# Changing an antibody Fv against an Enterobacterales fimbrial protein, residue by residue

The target was a fimbrial protein from Enterobacterales, or possibly one domain of it: QPAIGIQTSLPGYLKALGLGLVNTAGGVSYLLSDSYGTDSRIATGVGISLSDSNGSTMNFVGWGGCAQTQDCLTTADAGWYPILTGASGNGSHSAGYNNYVHHFTATLKKLPNGHPTAGKIDATAYVLVKIQ

The starting Fv, numbered sequentially along its heavy (H:) and light (L:) chains: VH: QVQLQQPGAELVKPGASVKLSCKASGYNFTYSYMNWVKQRPGQGLEWIGNILPYVGKINYNEKFKRKATLTVDTSSSTAYMQLSSLTSDDSAVYYCVRESLINWNTFYWGQGTLVTVSA VL: DIVMTQAAPSVSVTPGESVSISCRSSKSRDSKSLSRHLYWFLQRPGQSPQLLIYRASNRASGVPDRFSGSGSGTAFTLRISRVEAEDVGVYYCLQSLETPYTFGAGTKLELK

Predicted starting complex, target first:
Amino acid sequence: QPAIGIQTSLPGYLKALGLGLVNTAGGVSYLLSDSYGTDSRIATGVGISLSDSNGSTMNFVGWGGCAQTQDCLTTADAGWYPILTGASGNGSHSAGYNNYVHHFTATLKKLPNGHPTAGKIDATAYVLVKIQ
Amino acid sequence: QVQLQQPGAELVKPGASVKLSCKASGYNFTYSYMNWVKQRPGQGLEWIGNILPYVGKINYNEKFKRKATLTVDTSSSTAYMQLSSLTSDDSAVYYCVRESLINWNTFYWGQGTLVTVSA
Amino acid sequence: DIVMTQAAPSVSVTPGESVSISCRSSKSRDSKSLSRHLYWFLQRPGQSPQLLIYRASNRASGVPDRFSGSGSGTAFTLRISRVEAEDVGVYYCLQSLETPYTFGAGTKLELK
């Protein structure tokens, strides 16, 4: 079944690991700025939380564990979500094709045990589509 | 072509300290945990701790927290473990073990350093 | 700490036959994920350990297909079919789900 995932950058993943933000399936609870902790202009103590149209918190896809393997116990823990079910919206479509629209909300939040600092947020994520 | 170079042996006196080295090549040193493992003669394996060089995160087995100190030198891709206040119980082979954090999930072992604590 | 138990300190097998080596974990808060972090190593006499199985059931590169891993939850098995002389050594399981990482005590494989 086709799935969509939002993958962190590798440096962001390693920072998230160091902060305890990566679960045992390799999913990441917050997307961090690319230069988190190394560029003084970048805010720390905060990260981006992803949620679906129902307000349910989603995981980002990381770089270890289940990020690129089929042997995970669940896809949601690793940050993968089905494309063909749960989609909504009235997207345009080309002749002979169906459109599936997913709505995500990115919210800047204080990290668990974080002490927010002033600064920019400059984070990279990759949209991945997995076809069986 | 991962390579982990460890000295073959160290002979040290009780009460002294020793700093064991593990020079790495063939992979991105800062993006992998480096683990240290103890094996006394004829006995099993004990995990001492690890260090993730990219962020400086160190995890110690509580049993070794007052015995071992883990450091890295990223410019030379070398991991170090210092053992302090040596006793005969510290006589063992000490392995460095590279742990991949990316999907390939491998552990690659050095050949080990035999530490002998003798008066 | 997660305790890894290999109940048999040794097993003896006739060359060409099969043997199974078991490894069981103590409970943890996330024991369902343990198979993702369960490894088997072989230490041949005079050598450093080598990886045989990662994530409970996946053979490492260069490992013959007569080695297989299985299990889930808290119980895991390494099976060796058509045992050969080169398989002699001590087999260890390892969990890396939680720090401290812990090994089983080892199971020595001997030929009859």

Every structure and outcome here came from prediction, and no affinity was measured.

Variant 1. Changing H:tyrosine 31 to leucine was predicted to lower binding sharply relative to the starting design, which served as the baseline. H:Tyr31, in CDR-H1, lay against target Leu10 and Leu14, two hydrophobic residues in a helical stretch. With leucine there, the binder could not be placed reliably on the target. Leucine is hydrophobic too, so this patch may have needed the reach and broad face of the ring.

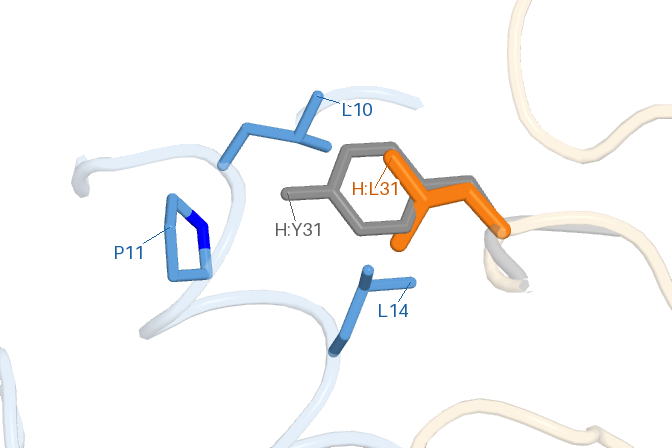
H:tyrosine 31 to leucine, laid onto the baseline's pose, with the old side chain in gray, the new one in orange and target Leu10, Pro11 and Leu14 in blue. Only one of the repeated predictions is pictured each time, with dashes for its possible hydrogen bonds; the text goes by what most predictions agree on, which may be fewer bonds.

Variant 2. Introduced into CDR-H2, the change of H:lysine 57 to arginine gave a much weaker predicted affinity than the baseline's. The lysine had rested against target Gly18, where the lack of a side chain lets a partner come close to the helix backbone. The arginine variant had no dependable pose. Since the positive charge was kept, the slim, flexible shape of lysine may have been what suited this spot.

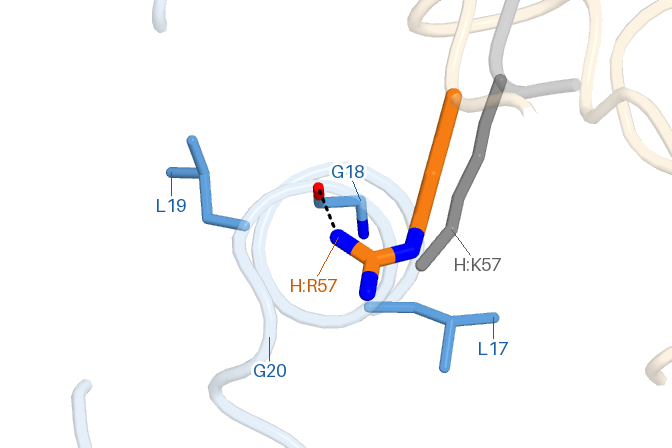
H:lysine 57 to arginine, with target Leu17, Gly18, Leu19 and Gly20.

Variant 3. For L:arginine 36 to glycine, the direction of predicted binding was steeply downward. In the baseline, this CDR-L1 arginine leaned on target Cys66 and Cys72. Glycine left no side chain to cover them and may also have loosened the loop. The modelled complex was too uncertain to separate those explanations.

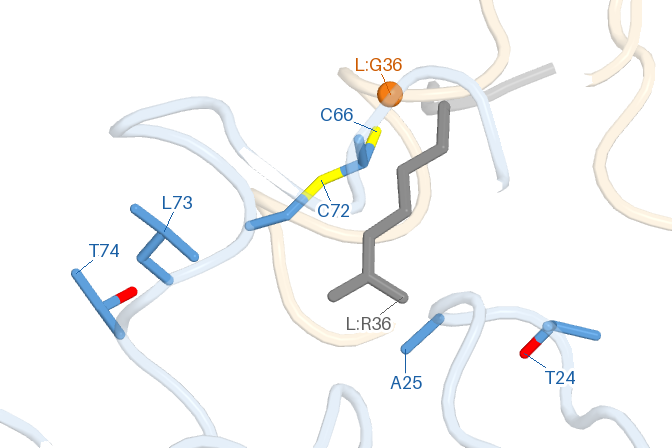
L:arginine 36 to glycine, with target Thr24, Ala25, Cys66, Cys72, Leu73 and Thr74.

Variant 4. With H:tyrosine 54 changed to glycine, the binder was expected to bind far less readily. This CDR-H2 tyrosine had covered target Pro11, Leu14 and Lys15, sharing Leu14 with H:Tyr31. An aromatic ring is a good partner for proline, leucine and the hydrocarbon stem of lysine. Removing it probably uncovered that face of the helix, and no convincing bound arrangement emerged.

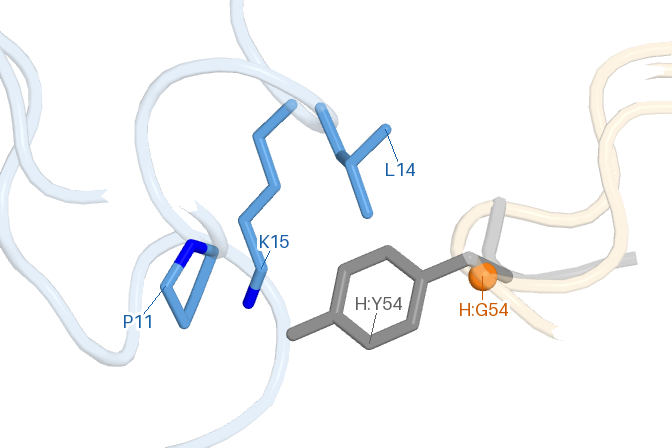
H:tyrosine 54 to glycine, with target Pro11, Leu14 and Lys15.

Variant 5. Changing H:lysine 57 to glutamine lowered predicted binding by a wide margin. Glutamine is shorter than lysine and uncharged, and whether it could still reach target Gly18 was unclear because the pose was unreliable. Together with the arginine result, this suggested that the position favored lysine's particular combination of length, shape and charge.

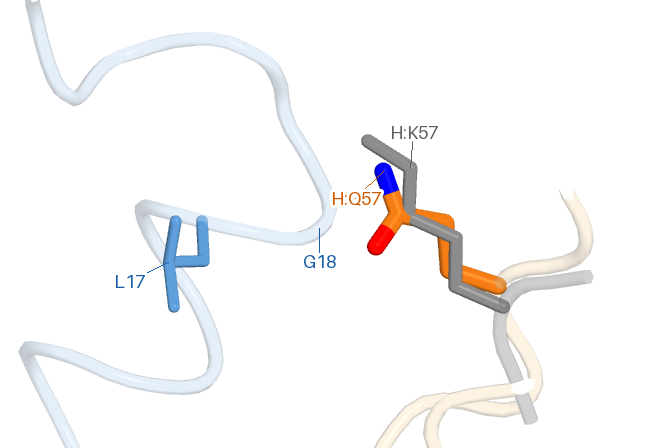
H:lysine 57 to glutamine, with target Leu17 and Gly18.

Variant 6. Introduced into CDR-L1, L:lysine 32 to arginine compromised the predicted affinity, though less severely than the preceding changes. The lysine had made no consistent contact with the target, and the arginine variant could not be positioned with confidence. The contacts therefore did not explain this loss.

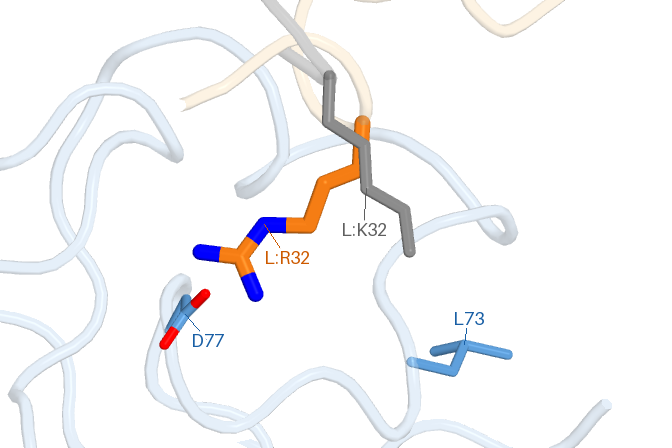
L:lysine 32 to arginine, with target Leu73 and Asp77.

Variant 7. For H:tyrosine 31 to aspartate, computed binding moved far downward. A short, negatively charged side chain replaced the ring that had met target Leu10 and Leu14, and the model found no trustworthy pose. Burying a carboxylate beside leucines strips it of water without offering a polar partner, so a chemical mismatch probably added to the loss of the ring.

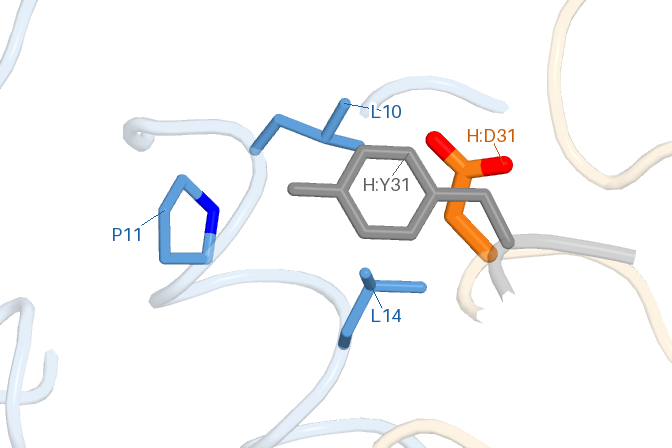
H:tyrosine 31 to aspartate, with target Leu10, Pro11 and Leu14.

Variant 8. Carrying the change of H:valine 55 to isoleucine, the binder was predicted to engage the target much less readily. The valine, in CDR-H2, had sat against target Lys15, while the variant's contacts could not be established. Isoleucine keeps valine's branching and hydrophobic character and adds just one carbon. The size of the loss hinted at little spare room beside the helix.

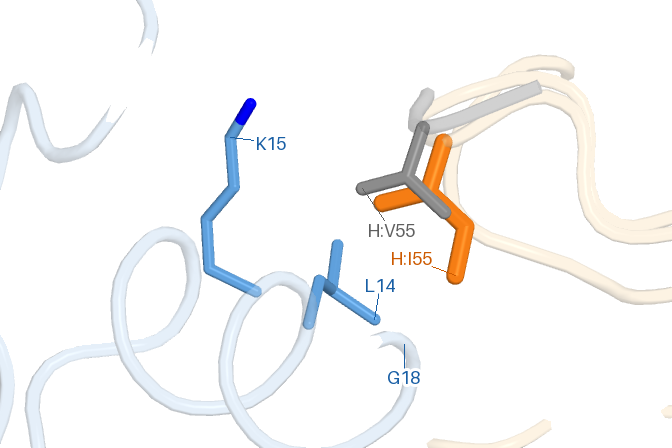
H:valine 55 to isoleucine, with target Leu14, Lys15 and Gly18.

Variant 9. Changing L:serine 33 to valine was predicted to reduce binding greatly. This CDR-L1 serine had formed a hydrogen bond with target Thr24, a loop residue also held by L:Asp30, L:His37 and L:Leu97. Valine is bulkier and has no hydroxyl, which probably made it a poor fit for this largely polar cluster. The variant had no well-defined position on the target.

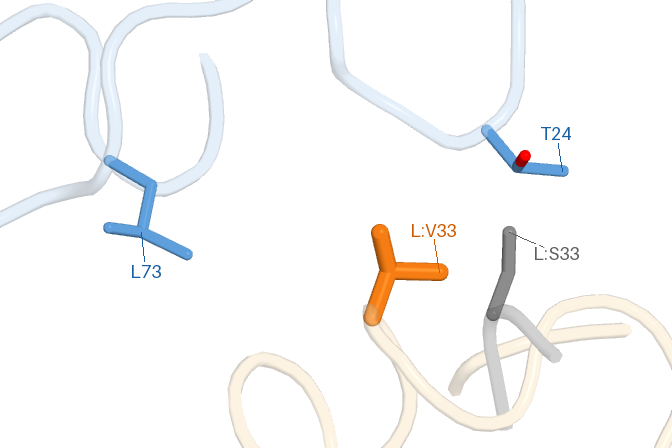
L:serine 33 to valine, with target Thr24 and Leu73.

Variant 10. Introduced into CDR-H3, H:leucine 101 to phenylalanine gave a weaker predicted affinity. The leucine had only grazed target Tyr13, Leu14, Leu17, Trp63 and Gly64. A larger hydrophobic residue can sometimes tighten such loose contacts, but here the pose became uncertain. The rigid ring may have been too bulky for the space between the target's helix and the loop carrying its Trp63.

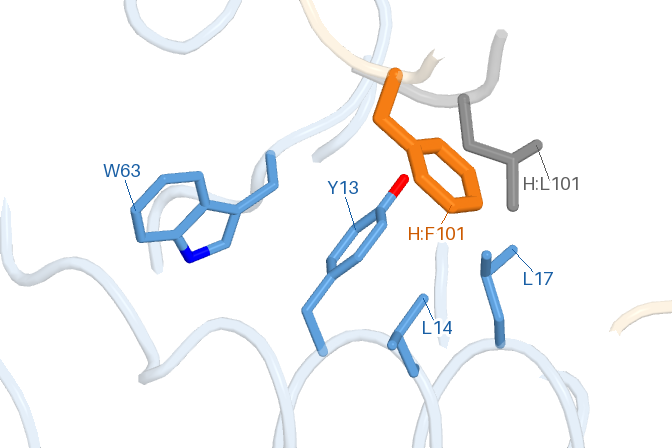
H:leucine 101 to phenylalanine, with target Tyr13, Leu14, Leu17 and Trp63.

Variant 11. For H:tyrosine 31 to methionine, the predicted direction of binding was strongly downward. Methionine is long, flexible and hydrophobic, yet it produced no reliable fit against target Leu10 and Leu14. Leucine, aspartate and methionine had now all fallen well short of tyrosine. The simplest inference was that this site favored the flat ring, although a role for its hydroxyl could not be excluded.

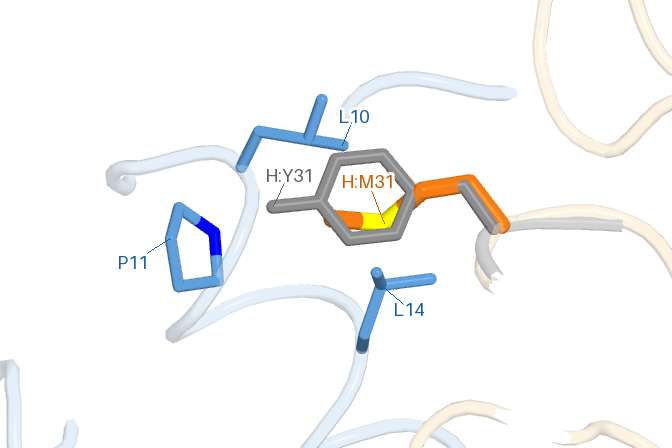
H:tyrosine 31 to methionine, laid onto the baseline's pose, with target Leu10, Pro11 and Leu14.

Variant 12. With L:serine 33 changed to lysine, the modelled binder bound far less readily. Serine's hydrogen bond to target Thr24 gave way to a complex too uncertain to read. Lysine can donate hydrogen bonds, but from the end of a much longer, charged side chain. Read alongside the valine variant, this pointed to a need for something both small and polar.

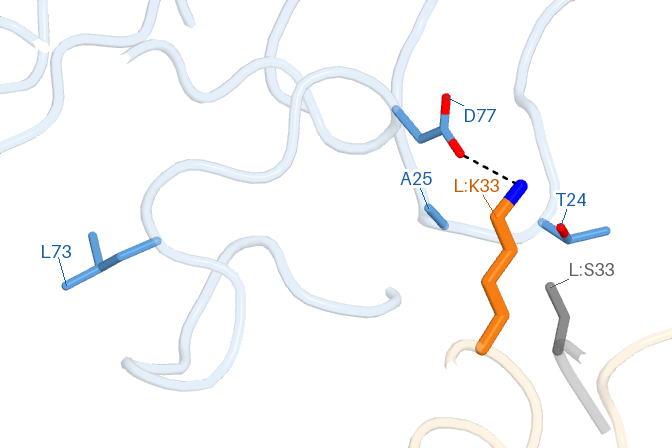
L:serine 33 to lysine, with target Thr24, Ala25, Leu73 and Asp77.

Variant 13. Changing H:asparagine 103 to glycine raised predicted binding greatly, and this variant became the baseline. The asparagine, in CDR-H3, had made a backbone-to-backbone hydrogen bond with target Trp63 and rested against target Gln68. Glycine gave up the Gln68 contact, kept the Trp63 bond and added a backbone bond to target Gly65. Elsewhere, H:Trp104 settled against target Gly65 and Cys66 and H:Leu52 met target Leu17, while L:Arg36 lost touch with target Cys72. Glycine takes up little room and allows backbone angles that other residues resist, which probably let the loop lie closer to the target and bring its tryptophan along.

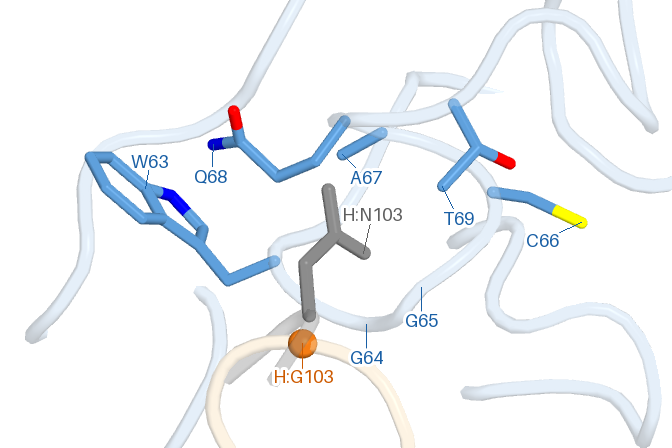
H:asparagine 103 to glycine, with the target stretch from Trp63 to Thr69.

Variant 14. Introduced into the new baseline, H:leucine 101 to valine improved the predicted affinity, and it was carried forward with H:Gly103. Leucine had only brushed target Leu14, Leu17, Trp63 and Gly64, whereas valine made a definite contact with Leu17. H:Trp104 also gained a hydrogen bond to target Thr69. Given the earlier loss with phenylalanine, a compact hydrophobic residue seemed to let CDR-H3 seat better, although the two changes were made on different baselines.

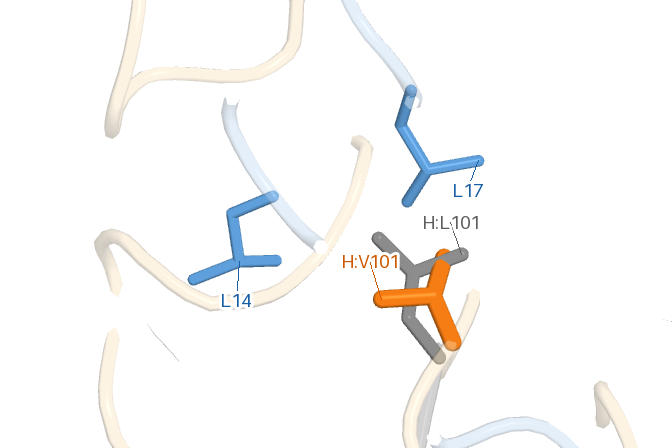
H:leucine 101 to valine, with target Leu14 and Leu17.

Variant 15. For H:glycine 103 to threonine, predicted binding went sharply downward from that baseline, so glycine stayed. The backbone hydrogen bonds to target Trp63 and Gly65 disappeared, and threonine made no lasting contact in their place. H:Trp104 lost its hold on target Cys66 and Cys72 and its hydrogen bond to target Thr69. L:Arg36 gained a contact with target Cys66, but this did not compensate. Threonine branches right beside the backbone, which likely prevented the close approach that glycine had allowed.

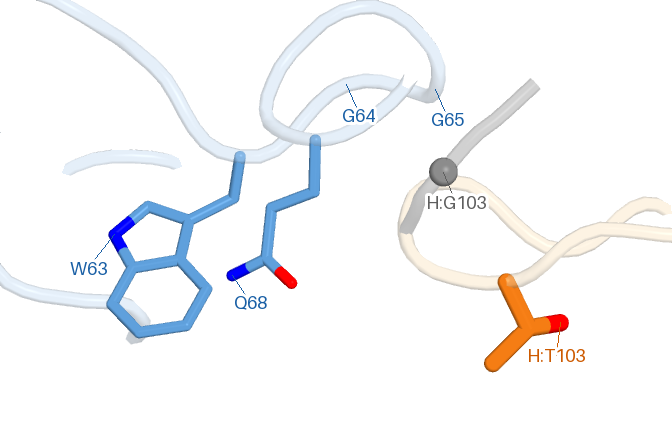
H:glycine 103 to threonine, with target Trp63, Gly64, Gly65 and Gln68.

Variant 16. With H:tyrosine 33 changed to isoleucine, the binder was predicted to bind about as before, and the baseline was kept. This CDR-H1 tyrosine had only skimmed target Leu17, and isoleucine made no persistent contact. Unlike the nearby ring of H:Tyr31, this one appeared to contribute little to the interface.

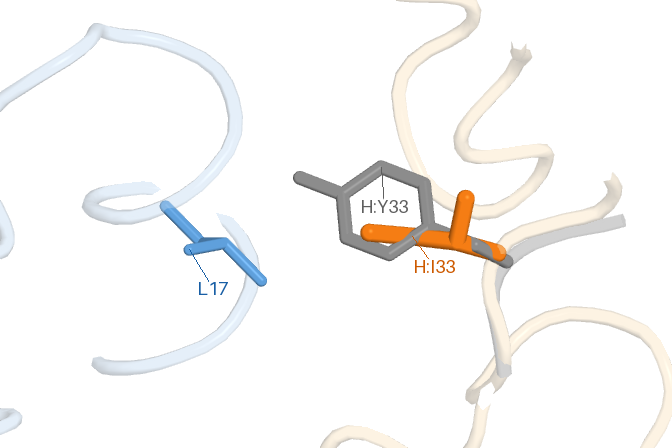
H:tyrosine 33 to isoleucine, with target Leu17.

The best design overall was variant 14, which combined H:asparagine 103 to glycine with H:leucine 101 to valine. Its predicted binding was far better than the starting design's, and its interface was modelled with confidence.

Its sequence: VH: QVQLQQPGAELVKPGASVKLSCKASGYNFTYSYMNWVKQRPGQGLEWIGNILPYVGKINYNEKFKRKATLTVDTSSSTAYMQLSSLTSDDSAVYYCVRESVIGWNTFYWGQGTLVTVSA VL: DIVMTQAAPSVSVTPGESVSISCRSSKSRDSKSLSRHLYWFLQRPGQSPQLLIYRASNRASGVPDRFSGSGSGTAFTLRISRVEAEDVGVYYCLQSLETPYTFGAGTKLELK

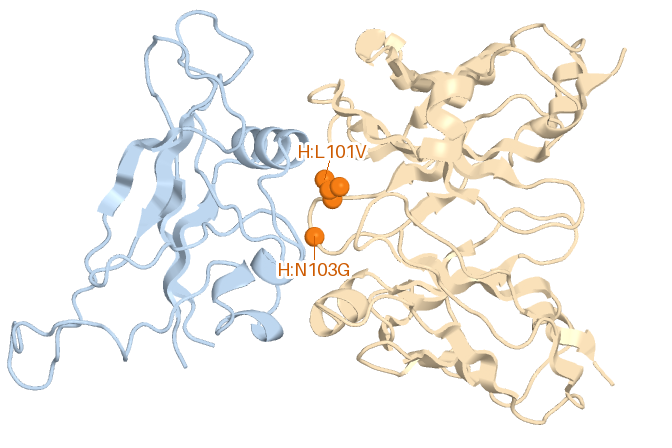
The whole final complex, with the target in pale blue, the binder in pale orange and the changed residues, H:Val101 and H:Gly103, as orange spheres.

Taken together, the predictions favored a binder that held three parts of this target. On the helical stretch from target Leu10 to Gly18, they favored broad rings at H:Tyr31 and H:Tyr54, compact hydrophobic side chains at H:Val55 and H:Val101, and the slender H:Lys57. H:Leu52 and H:Ile102 added hydrophobic contacts there, though neither was varied. Along target Trp63 to Cys72, they favored H:Gly103, which paired backbone with backbone while the unchanged H:Trp104 covered the neighboring surface and hydrogen-bonded to target Thr69. At target Thr24, they favored the small, polar L:Ser33, accompanied by L:His37 and L:Leu97.

The predictions argued against removing the rings of H:Tyr31 or H:Tyr54 and against adding bulk at H:55, H:101, H:103 or L:33. Cutting L:Arg36 back to glycine was also costly in the starting design, even though that arginine was not among the final design's steady contacts. Nor were conservative swaps safe, since arginine lowered predicted binding at both H:57 and L:32. The predicted gains came from making two CDR-H3 residues smaller, which appeared to let the loop's backbone and its tryptophan fit more closely against the target.